Designing a minibinder against the UPF0102 protein C8N44_12159

The surface covered by the binder on C8N44_12159, a UPF0102 protein from Rhodobacterales, spans one face of a helix, a loop running into a strand, and the end of the chain. The binder has 69 residues and three helices. All structures and binding effects described here are computed, and only experiments could confirm them.

Target sequence: MPFDVMPDAGRQLRGLTSYHAGCAAEDGVAAEYERQGCTVLRRRWRGRAGEIDLIAEKDGALIFVEVKKSRSFAAAAARITTRQVGRIFAAAEEYAFAGPRGSLTDFRVDLALVDAHGSVELRENAFAWM

Starting binder: MPPRFRTADLAYAVFILRQIREMERAGLGVEDDPPLAPMLDRLLRRLARLSPEERAEFVRRVEEIVEQR

Each candidate is built on the parent, the best design so far, and compared with it. Residues belong to the binder unless marked as the target's.

How does the starting design respond to A11S, R46K, A48G and A56T?

Result: A predicted gain makes this candidate the parent. In the first helix, S11 rests against target A128 as alanine did, and in the second, K46 preserves the salt bridge to target E93. Positions 48 and 56 make no lasting target contact before or after. The contacts do not explain the gain.

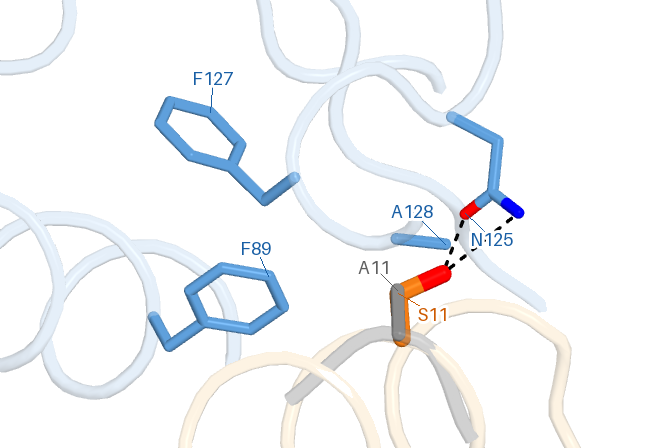
A11S, with the old side chain in gray, the new in orange, and target F89, N125, F127 and A128 in blue. These views use one predicted model apiece and draw its polar contacts as dashes; a bond that most other predictions lack is treated as absent in the text.

What follows from R6Q and A8W?

Result: The predicted effect is strongly negative, so the parent stays. In the opening loop, R6 lay against target F97 and F107 and hydrogen-bonded to the backbone of target S103 and T105; glutamine instead bonds to the backbone of target L104. W8 adds contacts with target E93 and F97, but neighboring T7 leaves target R108 and N125. The extra bulk may displace this segment.

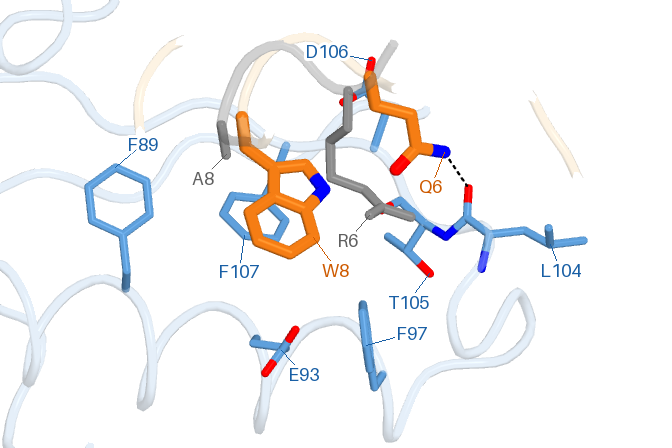
A8W and R6Q beside target F89, E93, F97, L104 and F107.

How do T7L, S11T, Y12V and M39S fare?

Result: They bring a large predicted loss and are dropped. The candidate cannot be placed reliably on the target. In the parent, Y12 meets target F89 and M39 covers target T82, V85 and G86, so shortening both may remove important packing.

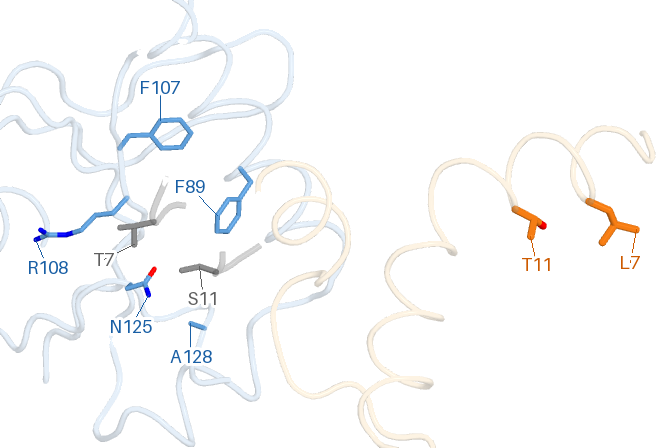
S11T and T7L overlaid on the parent's pose, near target R108, N125 and A128.

What is the effect of T7F, A8L, Q19T and R69W?

Result: The candidate underperforms badly in silico, with no dependable binding arrangement. A8 sat against target F89 and F107, sharing a backbone hydrogen bond with the latter. Larger residues at 7 and 8 could obstruct this close approach, although no mutation is tested alone.

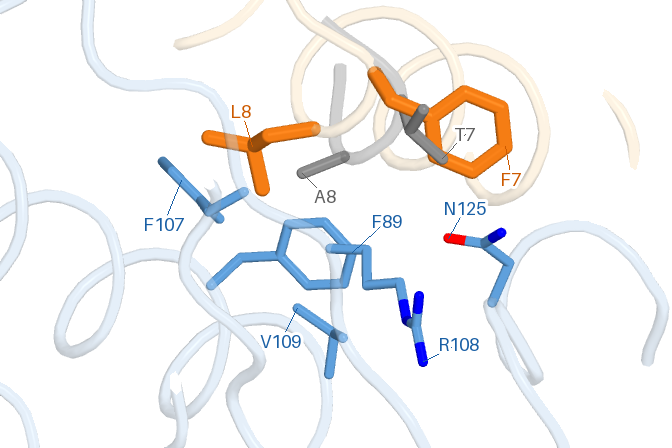
T7F and A8L with target F89, F107, R108 and N125.

What happens with M39W and Q68L?

Result: This pair is predicted to be strongly deleterious, and its contacts are uncertain. Q68 only grazed target W129, whereas flexible M39 fitted against the target helix around G86. A rigid tryptophan ring may suit that spot poorly.

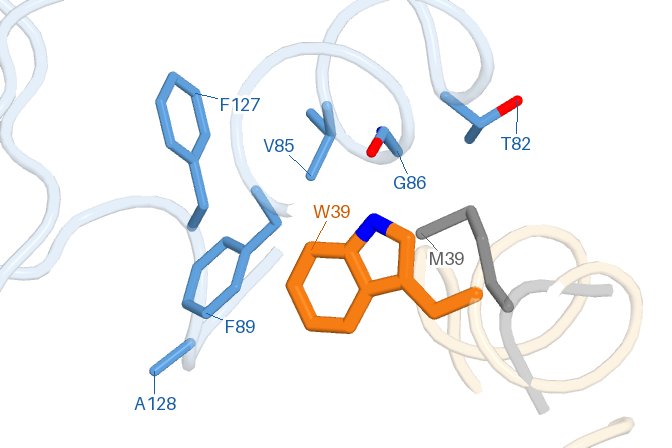
M39W facing target T82, V85, G86 and F89.

How does a candidate carrying F15A and K46D compare?

Result: The predicted loss is large, and no trustworthy complex emerges. Alanine removes the ring that lay on target T82 and V85, while aspartate puts a negative charge where lysine paired with target E93. Either could be responsible.

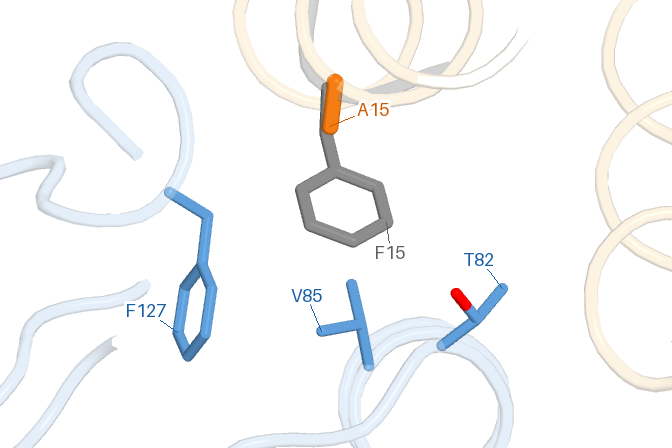
F15A overlaid on the parent's pose, with target T82, V85 and F127.

What do A8G and P35G do?

Result: This candidate outperforms the parent in silico and replaces it. G8 gives up packing against target F89 and F107 but keeps the backbone bond to the latter. In the second helix, G35 only brushes target T82 and R83, where proline sat snugly. T7 gains a backbone hydrogen bond to target D106, and R6 forms a salt bridge with target E93 as R42 loses its own. Removing a methyl group may let the binder settle along the strand, though either glycine could contribute.

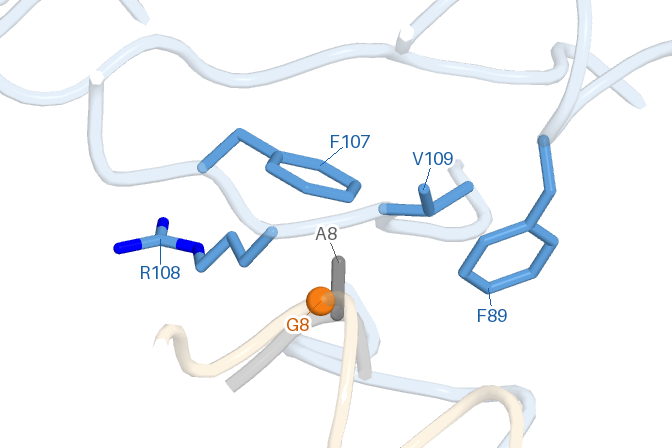
A8G next to target F89, F107 and R108.

How do S11L and R18K affect the design?

Result: Their predicted effect is sharply negative, and neither is kept. Leucine touches target N125 but cannot make serine's hydrogen bond to it. K18 retains arginine's bond to the backbone of target A128. Farther away, R6 loses its bonds to the target loop, which suggests a wider shift.

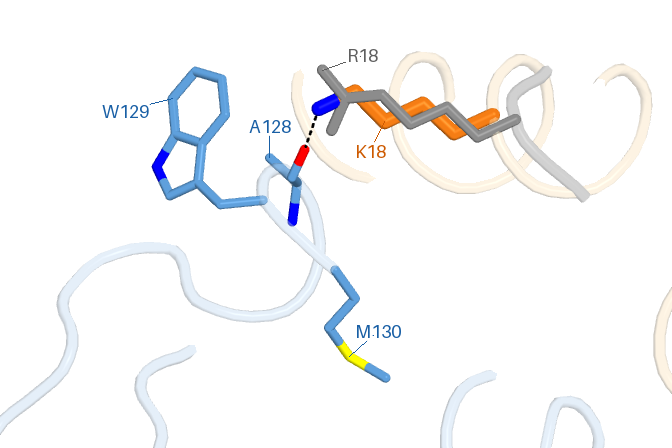
R18K alongside target A128, W129 and M130.

What comes of R6F, G35P, L36Y and K46I?

Result: A large predicted loss follows, with no reliable placement. R6 and K46 both paired with target E93, and their hydrophobic replacements cannot. Phenylalanine also lacks arginine's hydrogen-bond donors, so lost polar contacts are a plausible cause.

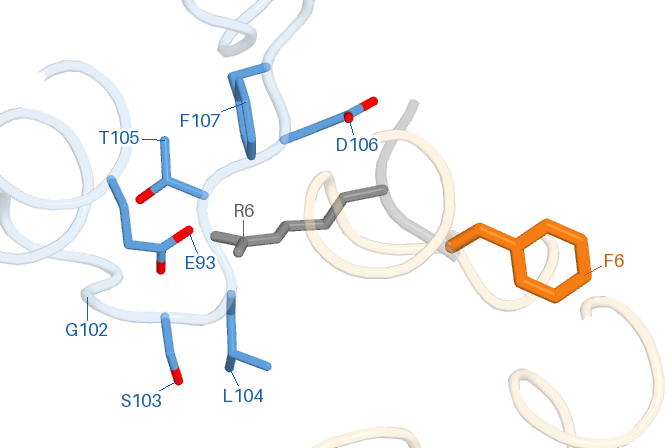
R6F overlaid on the parent's pose, near target E93, S103, T105 and F107.

Where do G8E, R18E, D33R and L36K leave the design?

Result: It underperforms severely in silico, and its position on the target is unresolved. Glutamate may crowd the strand at position 8, and at 18 it cannot donate arginine's hydrogen bond to target A128. The other mutations replace two partners of target T82, so the cause cannot be assigned.

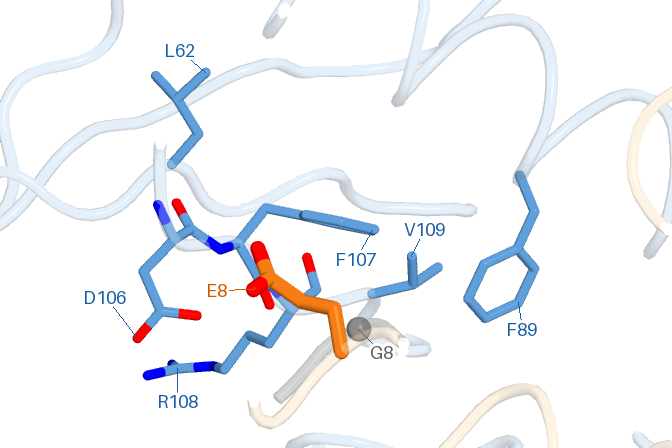
G8E overlaid on the parent's pose, beside target F89, D106, F107 and R108.

How does the pair M39Y and K46H perform?

Result: It is predicted to be highly deleterious. The binder sits differently, with Y39 leaving target V85, staying on target G86 and bonding to the backbone of target R87. H46 offers target E93 a hydrogen bond in place of a salt bridge. These new bonds apparently fail to make up for the original fit.

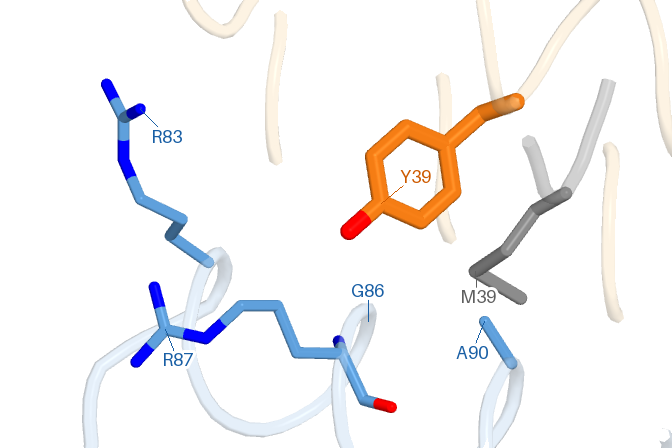
M39Y, with the parent overlaid on the new pose, near target R83, G86, R87 and A90.

What is the outcome of R6Q, Q19M, D33L and I65A?

Result: The set gives a large predicted loss and no credible docked structure. Glutamine lacks the charge that R6 offered target E93, leucine cannot reproduce D33's hydrogen bond to target T82, and alanine presents less surface to target W129. Any of these may matter.

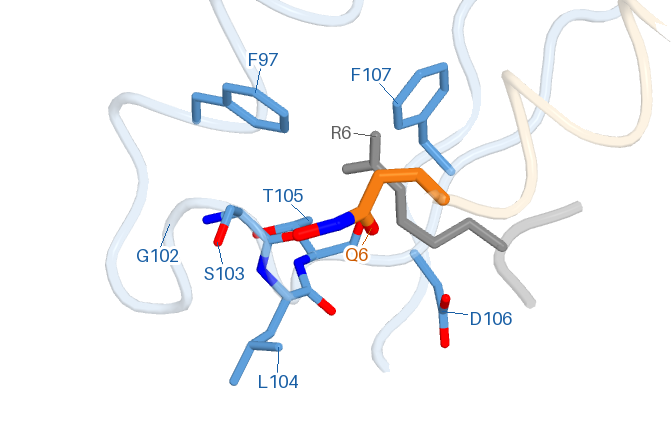
R6Q with target F97, S103, T105 and F107.

What changes with Q68A and R69Q?

Result: They are predicted to be roughly neutral, and the parent stands. At the binder's tail, A68 loses contact with target W129. Q69 now leans on that ring, which arginine only skimmed, and bonds to the backbone of target A128. The changes may offset each other.

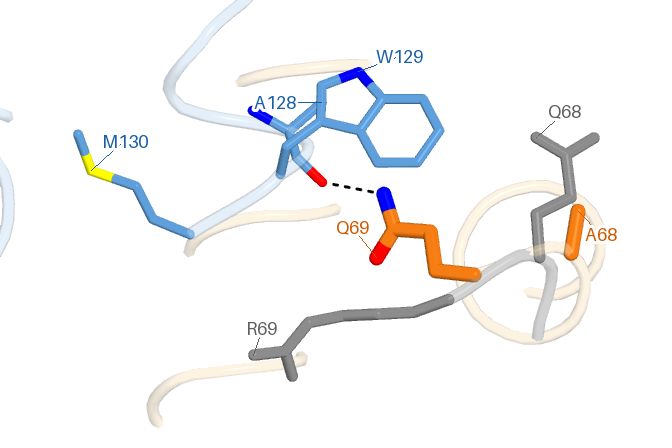
R69Q and Q68A near target A128, W129 and M130.

How do P2E, R6K, V14A and Q19N turn out?

Result: The predicted effect is negligible, so none is adopted. K6 keeps contact with target F107 and the backbone bond to target S103. It lacks the salt bridge to target E93, but R42 regains one, perhaps compensating. A14 still meets target A128, while position 19 remains peripheral and position 2 has no stable contact.

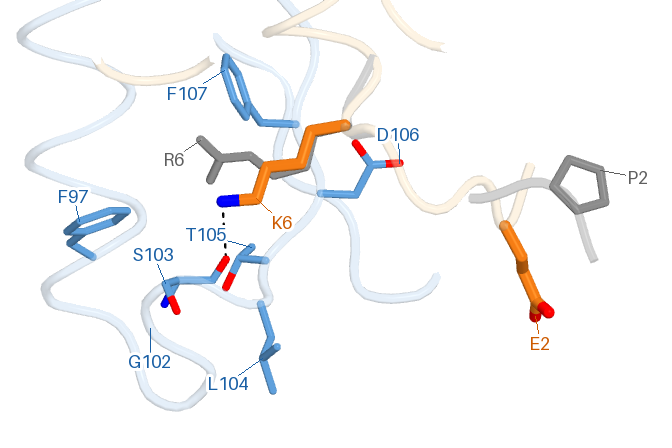
R6K and P2E, with target S103, L104, T105 and F107.

What happens when G8S accompanies Q19N?

Result: There is a predicted loss, and the parent is retained. S8 bonds to target D106, but glycine's backbone bond to target F107 disappears, as does R6's packing there. Position 19 still just brushes target T82. Since Q19N also appeared in a neutral candidate, serine is the likelier cause.

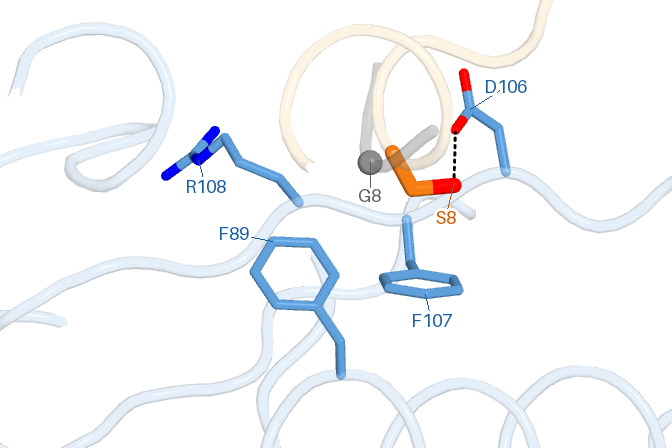
G8S beside target F89, D106, F107 and R108.

How do Q19H and R42Y compare with the parent?

Result: The candidate performs about equally in silico and is not carried forward. H19 sits more fully against target T82, while L36 loses that contact. Y42 trades arginine's packing against target A90 for packing and a hydrogen bond with target E93, seemingly an even exchange.

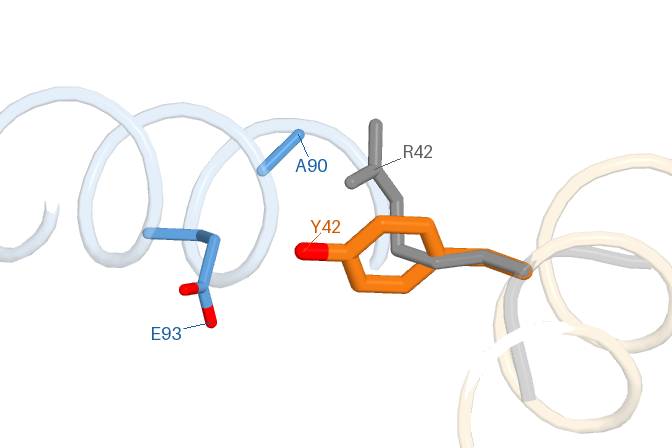
R42Y with target A90 and E93.

The best design overall carries A8G, A11S, P35G, R46K, A48G and A56T. It far outperforms the starting binder in silico, and its interface is modelled with confidence.

Final binder: MPPRFRTGDLSYAVFILRQIREMERAGLGVEDDPGLAPMLDRLLRKLGRLSPEERTEFVRRVEEIVEQR

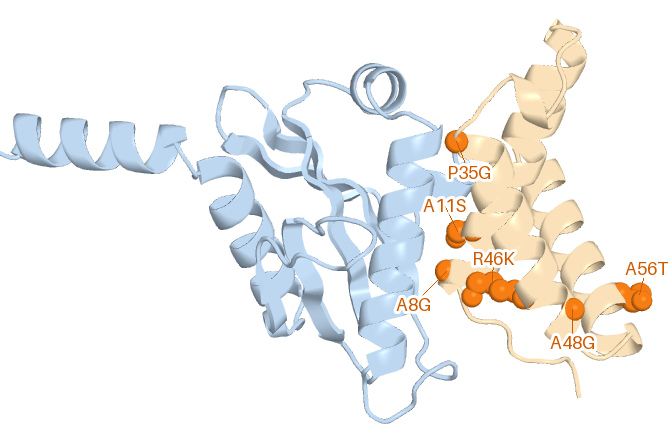
The final complex, with the target in pale blue, the binder in pale orange and side chains that differ from the start as orange spheres.

Along the target's loop and strand, the predictions favor a long, positive side chain at binder position 6 and glycine at 8, whose backbone bonds to target F107. On the target helix, they favor keeping aromatic Y12 and F15 against target F89 and V85, flexible M39 over target G86, polar D33 at target T82, and a positive residue at 46 opposite target E93. Near the target's end, the preferred design uses small, polar S11 at target N125, R18 as a donor to the backbone of target A128, and hydrophobic I65 against target W129.

Positions 19, 42, 68 and 69 appear more tolerant. The predictions disfavor enlarging position 8 or 11, removing the positive charge at 6 or 46, and replacing M39 with serine or an aromatic residue. Because every candidate combines mutations, these preferences for individual positions remain inferences.